Q: What is the target, and where does the binder sit?

A: It is a DUF4279 domain-containing protein from Janthinobacterium. The site comprises an exposed strand, a nearby helix and surrounding loops. An 88-residue minibinder pairs its own strand with the target's and lays its first helix alongside. Every structure discussed here, and every gain, loss or lack of change, is computed rather than measured.

Q: Here is the target sequence: MVKLSVHGDDPTLKSILEVLPTDPERQWRKGEAKGAAGRVHLDSGFEVVIAQASKAQVLPSRIRSYLTECRSRGVTFSMPRIVAELQLELNGDDTLDAPLDLTLADMQHLTEMGISLSLVTRCAEA

And the starting binder, our initial parent sequence: GKVYKFHIDLLKFNKTEDDLEFLAVLLRAVVDLLKIARAGRNTKKAEKRIEEYLERLEELMKLVSKEARGYIEYLKGELDKLYEDIMN

Predicted starting complex, target first:
């Protein structure tokens, strides 16, 4: 699974959301309730699911397509009052021999768009 | 279950070709390590590929920009910790 998570300044986020290629799966505003126990969101944000694939090798092409579409619409995440993170969760039963092929061009594209990167996996309990 | 996470702040790079190649090879090593952790097992092929990436990263550390070197050393240290945690 690949998510784009963006949080920060509410007016900036609203401007981004007006031109974003995909409707966010989740969004919130500063001060809204965050779960239980009276906690609130400290800033505004949204999450977009870019890809849900069982095989990790499919994910780079889905990332490229999404970023290309964002660029064609004039969308970037380089603004100083927001933080953007691409979260790659390795959830599938991928074989150990099937590498994830992110290229130099992919790294350059993420850097130019102002997007940081996180890789995550959760071990299944035995 | 245990959660393994590796974070890269791409904005700390000077974006030279060598810096970007370091990032790409680093990412491949991290992905392979996370796959081993998720599967709960290793193979000789996966281990050899990770070792090749580690060797390439040592070469690239000599070529990366002066501006990125501090963060690159930090990331290599974090990779080494991830390797130890997963492979041992």
């Amino acid at each position: 699974m690949v998510k784009l998570s963006v949080h920060g300044d509410d007016p900036t986020l609203k401007s981004i959301l007006e031109v974003l290629p995909t409707d966010p799966e989740r969004q919130w505003r500063k001060g809204e309730a965050k779960g239980a126990a009276g906690r609130v969101h400290l800033d505004s944000g949204f999450e977009v699911v870019i890809a849900q694939a069982s095989k990790a090798q499919v994910l780079p092409s889905r990332i490229r397509s999404y970023l290309t579409e964002c660029r064609s619409r004039g969308v970037t995440f380089s603004m100083p009052r927001i933080v953007a993170e691409l979260q790659l969760e390795l959830n599938g039963d991928d074989t150990l021999d099937a590498p994830l092929d992110l290229t130099l061009a992919d790294m350059q594209h993420l850097t130019e768009m102002g997007i940081s990167l996180s890789l995550v996996t959760r071990c299944a309990e035995a | 279950g245990k959660v393994y996470k590796f974070h890269i702040d791409l904005l700390k790079f000077n974006k030279t070709e060598d810096d970007l190649e370091f990032l790409a090879v680093l990412l491949r090593a991290v992905v392979d390590l996370l796959k081993i952790a998720r599967a709960g097992r290793n193979t000789k092929k996966a281990e050899k590929r990770i070792e090749e990436y580690l060797e390439r990263l040592e070469e690239l550390m000599k070529l990366v920009s002066k501006e990125a070197r501090g963060y690159i050393e930090y990331l290599k240290g974090e990779l080494d910790k991830l390797y130890e945690d997963i492979m041992n």

Each variant makes swaps in the binder and is compared with the parent sequence, the best design so far. What does Glu21Lys + Arg38Met do?

A: Predicted affinity falls. On the first helix, Lys21 rests against target Leu104, while Met38 keeps packing but loses arginine's hydrogen bonds to the backbone of target Asn91 and Arg122. Those bonds may be the cost, though the swaps are not separated.

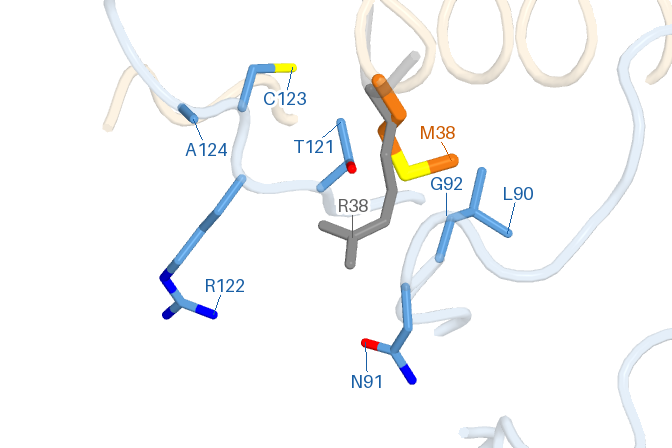
Arg38Met near target Leu90, Asn91, Thr121 and Arg122, with the old side chain gray, the new one orange and target residues blue. Here and below, any dashes link polar atoms that lie close in one sampled model; the text counts only contacts that most of the models share.

Q: And Val3Trp + Ile8Glu, in the strand?

A: The variant underperforms in silico. Trp3 meets target Arg122 as valine does, but Glu8 loses the backbone pairing with target Leu117. A charge probably suits this nonpolar spot poorly.

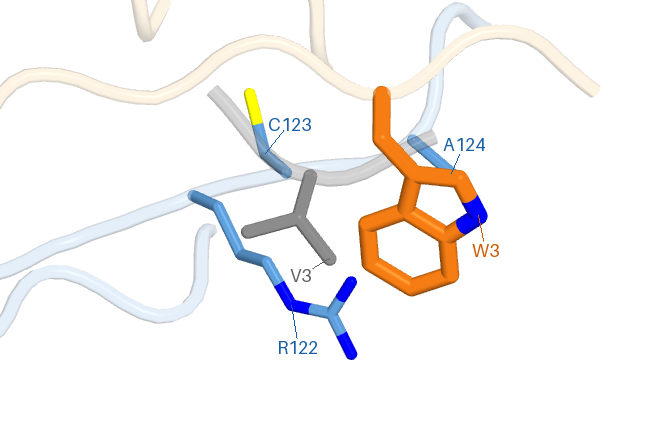
Val3Trp near target Arg122 and Cys123, with the old binder overlaid on the new pose.

Q: What about Lys15Leu?

A: It is predicted to be neutral. This loop position lets go of target Thr111, which suggests the contact is dispensable.

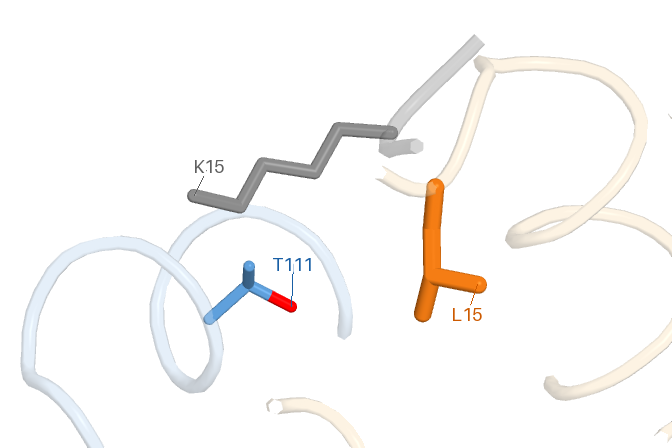
Lys15Leu beside target Thr111.

Q: How does Glu21Tyr + Lys45Leu fare?

A: Predicted affinity holds steady. Position 21 still only grazes target Leu104. On the second helix, Leu45 leans on target Asp97 as lysine does, so a positive charge seems unnecessary there.

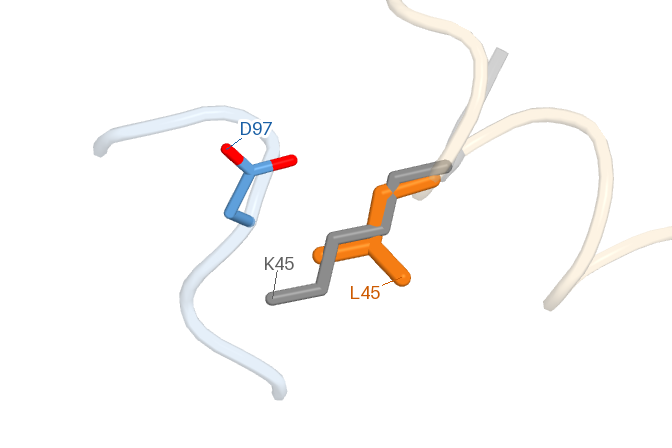
Lys45Leu beside target Asp97.

Q: And Glu21Phe + Lys35Met?

A: It matches the parent sequence in silico. Phe21 settles against target Leu104. Met35 trades a hydrogen bond to the backbone of target Ala98 for packing against Leu90 and Thr95, possibly an even exchange.

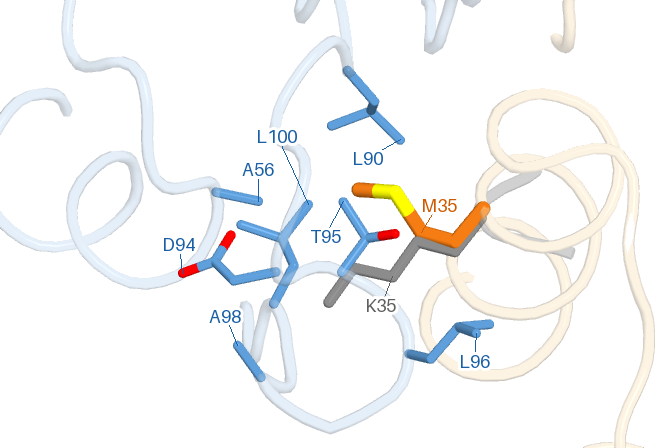
Lys35Met among target Leu90, Thr95 and Ala98.

Q: What does Ile36Val do?

A: The predicted effect is neutral. This helix residue only brushes target Leu96, so shortening it gives up little.

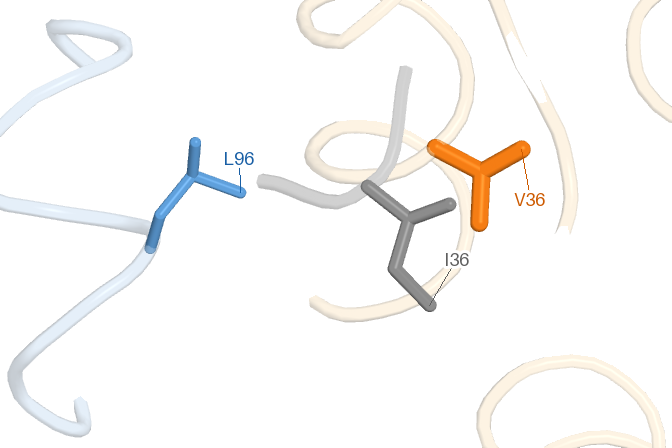
Ile36Val near target Leu96.

Q: What about Phe6Gly + Arg28Gly?

A: The pair is predicted to destabilize the complex. Gly6 keeps the backbone pairing with target Leu119, but Gly28 loses a hydrogen bond to the backbone of target Leu102, and binder His7 loses one to target Ser118. Glycine's flexibility may also loosen both strand and helix.

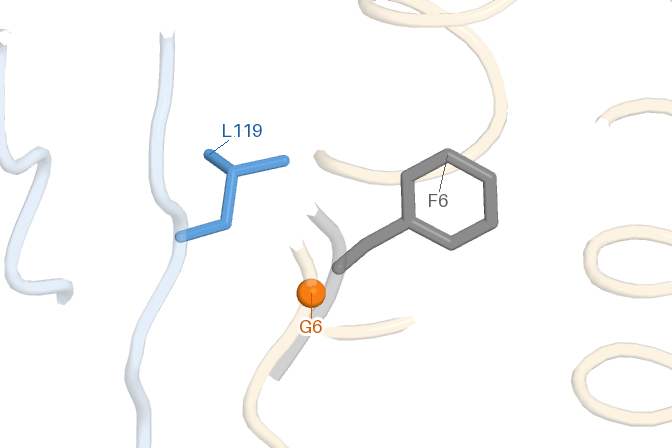
Phe6Gly beside target Leu119.

Q: And Glu21Lys + Arg38Val?

A: It is predicted to be deleterious. Lys21 again meets target Leu104. Val38 touches target Asn91, Gly92 and Thr121, but like methionine it cannot supply arginine's side-chain hydrogen bonds. Both variants include Lys21, so the blame remains uncertain.

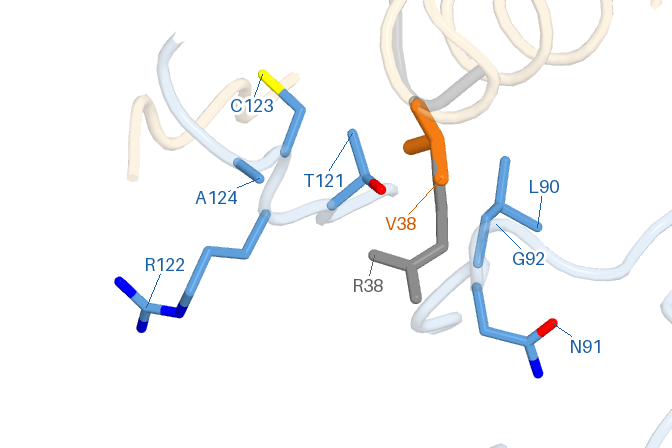
Arg38Val near target Asn91, Gly92 and Thr121.

Q: What does Glu21Val do alone?

A: Predicted affinity is essentially unchanged, despite closer packing against target Leu104. Position 21 looks tolerant, which points to losing Arg38 as the likelier problem in those two pairs.

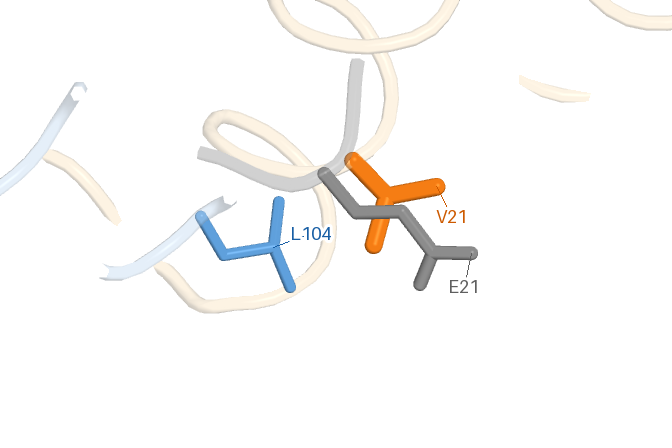
Glu21Val beside target Leu104.

Q: And Phe6Ser?

A: Predicted affinity falls sharply. Backbone pairing with target Leu119 survives, but binder Leu23 and Leu27 come away from target Met107, and His7 loses its bond to target Ser118. With serine and glycine both appearing in poorer variants, the ring plausibly supports the binder's own core and holds its binding face in shape.

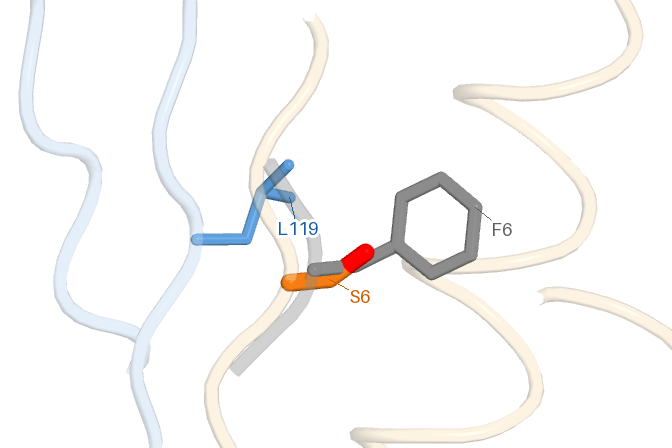
Phe6Ser beside target Leu119.

Q: How about Ile8Arg + Arg49Ala?

A: It underperforms by a wide margin in silico. Arg8 loses the backbone pairing with target Leu117, and neighbouring His7 loses bonds to target Leu117 and Ser118. On the second helix, Ala49 gives up a bond to the backbone of target Leu96. Either swap could matter, but a charge at position 8 again accompanies disrupted pairing.

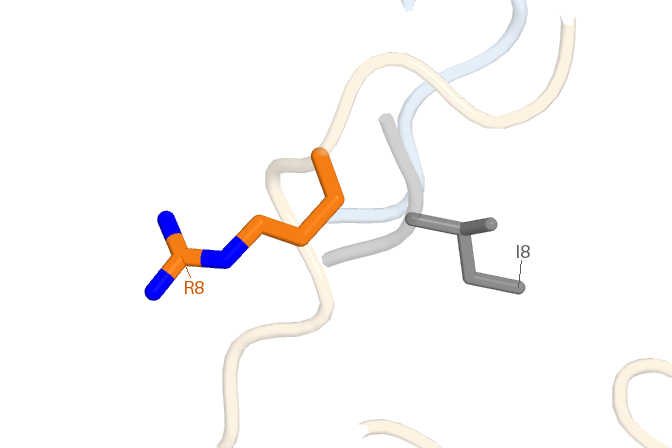
Ile8Arg, with the old binder overlaid on the new pose.

Q: What about His7Lys + Asn42Thr?

A: Predicted affinity rises, and this becomes the parent sequence. Lys7 replaces histidine's hydrogen bonds to target Glu85, Leu117 and Ser118 with a salt bridge to Glu85. Loop position 42 skims target Leu96 either way, while binder Gly1 and Leu10 gain backbone hydrogen bonds to target Arg122 and Ser116. The charge pairing is a plausible contributor, but neither swap is isolated.

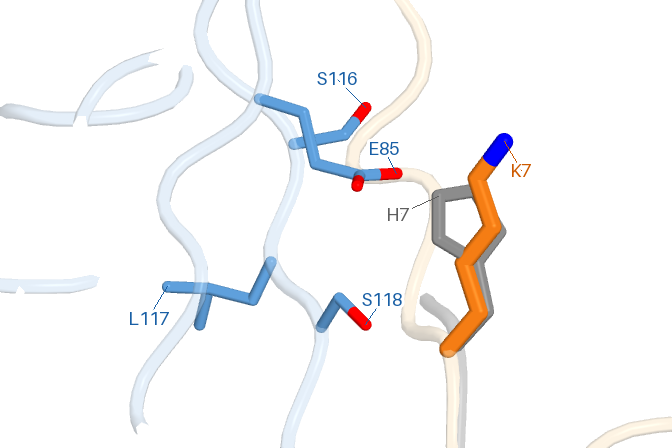
His7Lys near target Glu85, Ser116, Leu117 and Ser118.

Q: On that background, what does Lys5Tyr + Arg28Gln do?

A: It is predicted to be neutral. In the strand, Tyr5 leaves target Val120 to lie against Ser118 and hydrogen-bond with Glu85. Gln28 bonds to the target backbone at Leu100 instead of Leu102. The new contacts appear to substitute for the old.

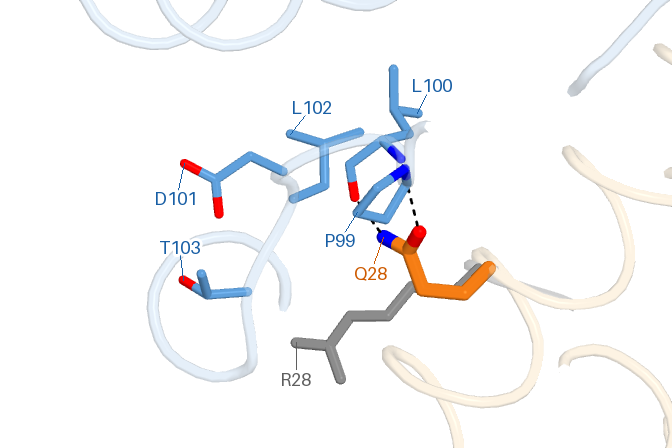
Arg28Gln near target Leu100 and Leu102.

Q: And Arg41Lys?

A: The variant is level with the parent sequence in silico. This loop position keeps its charge, and its lighter contact with target Leu96 seems to cost little.

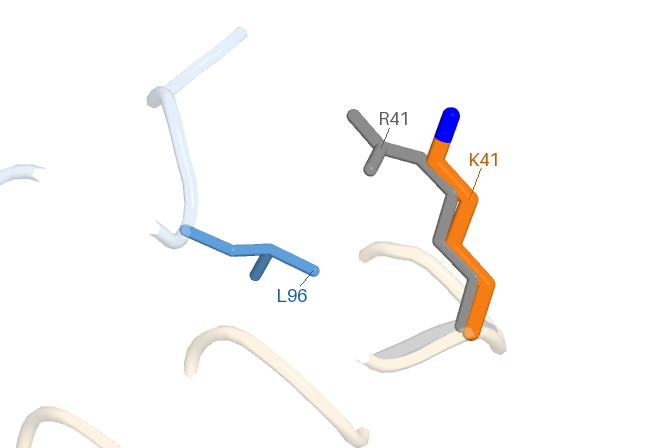
Arg41Lys beside target Leu96.

Q: How does Val30Ile + Asp32Trp fare?

A: It is predicted to destabilize the complex severely. Ile30 still meets target Leu119, and Trp32 reaches target Leu96 and Asp97, where aspartate only grazes Pro99. However, binder Lys35 loses target Asp94 and Thr95, and Leu10 loses its bond to target Ser116. Extra bulk at either helix position may disturb the fit.

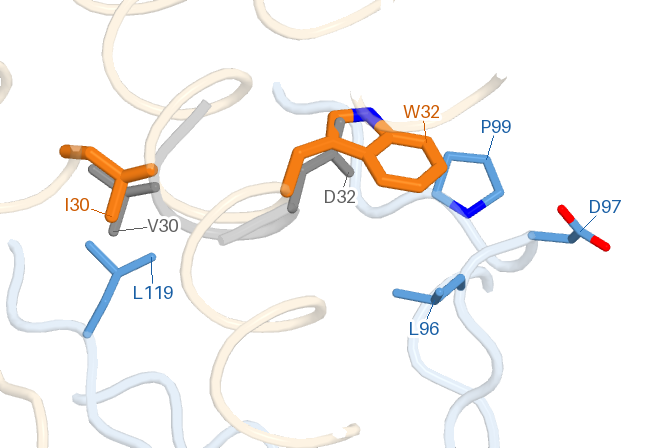
Val30Ile + Asp32Trp near target Leu96, Asp97, Pro99 and Leu119.

Q: What about Val3Asp?

A: Predicted affinity falls. Asp3 stays against target Arg122 and adds a hydrogen bond to the backbone of Cys123, while binder Gly1 loses its bond to target Arg122 and Leu27 leaves target Met107. These mixed changes give no clear explanation, though aspartate generally suits strands less well than valine.

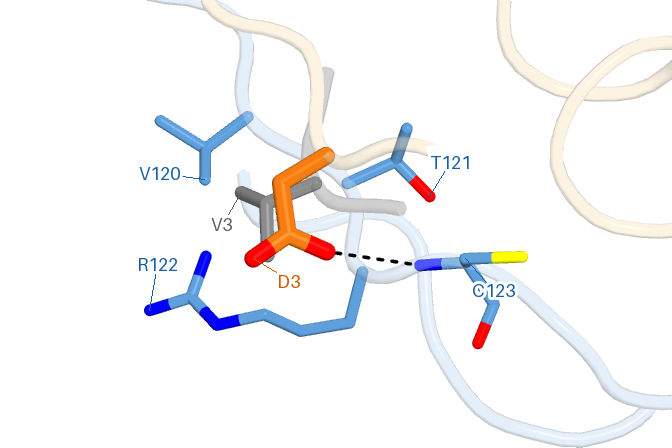
Val3Asp near target Arg122 and Cys123.

Q: And Lys7Asn?

A: The swap is predicted to be neutral. A hydrogen bond to target Ser118 replaces the salt bridge with Glu85, so that bridge appears optional. The parent sequence keeps Lys7.

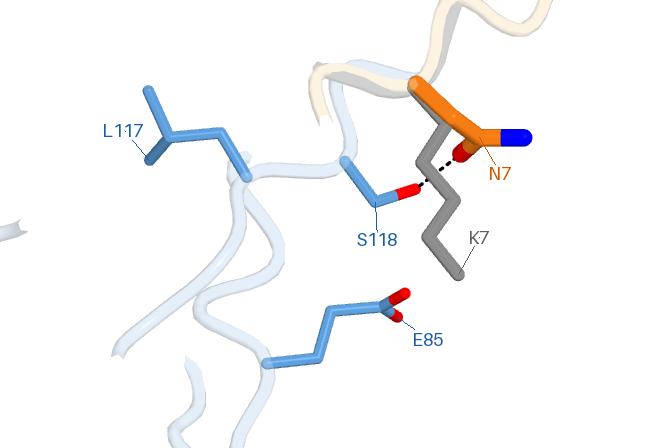
Lys7Asn near target Glu85 and Ser118.

Q: What does Leu27Ala do?

A: It is predicted to be beneficial and is carried forward. Leucine on the first helix presses against target Leu102, Met107, Leu117 and Leu119, which alanine scarcely reaches. Yet binder Ile8 now packs against target Leu117, and Val31 against target Leu90 and Leu119. The smaller side chain may let these other residues seat more closely.

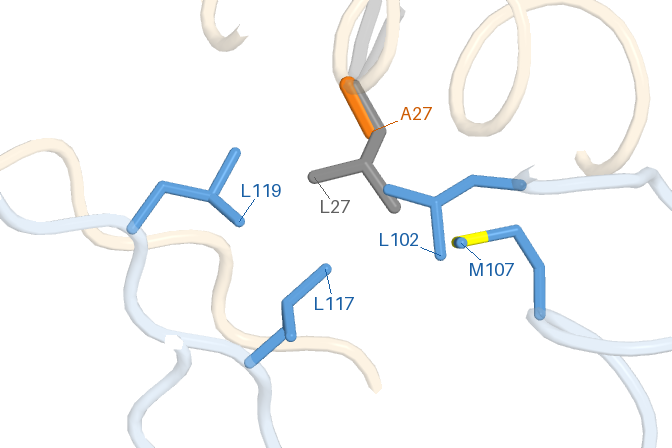
Leu27Ala among target Leu102, Met107, Leu117 and Leu119.

Q: Which design is best overall?

A: The one carrying His7Lys + Leu27Ala + Asn42Thr, which far outperforms the start in silico and has a confidently predicted interface. Its sequence is: GKVYKFKIDLLKFNKTEDDLEFLAVLARAVVDLLKIARAGRTTKKAEKRIEEYLERLEELMKLVSKEARGYIEYLKGELDKLYEDIMN

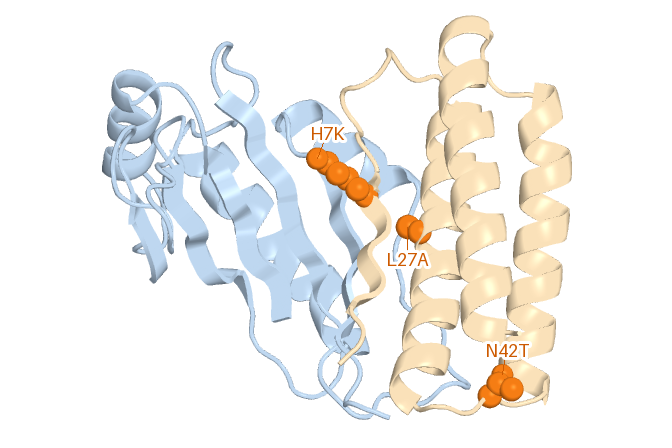
The final complex, with the target pale blue, the binder pale orange and side chains that differ from the start as orange spheres.

Q: So what does this target want from a binder?

A: The predictions favor a strand whose positions 2, 4, 6 and 8 pair with the backbone of target Cys123, Thr121, Leu119 and Leu117. They favor valine over aspartate at 3, phenylalanine at 6 and probably a nonpolar residue at 8. At 7, lysine reaching target Glu85 and asparagine reaching Ser118 serve about equally.

On the binder's helix, nonpolar Leu20, Leu23, Val30, Val31 and Leu34 cover the target's leucine-rich surface, with small alanine preferred to leucine at 27. Binder Arg28, Lys35, Arg38 and Arg49 donate hydrogen bonds to the target backbone, and Arg38 looks especially worth keeping. Positions 15, 21, 36, 41 and 45 appear tolerant.

The predictions argue against serine or glycine at 6 and aspartate at 3. With less certainty, because the swaps come in pairs, they also disfavor a charge at 8, a nonpolar residue at 38, and added bulk at 30 and 32 together.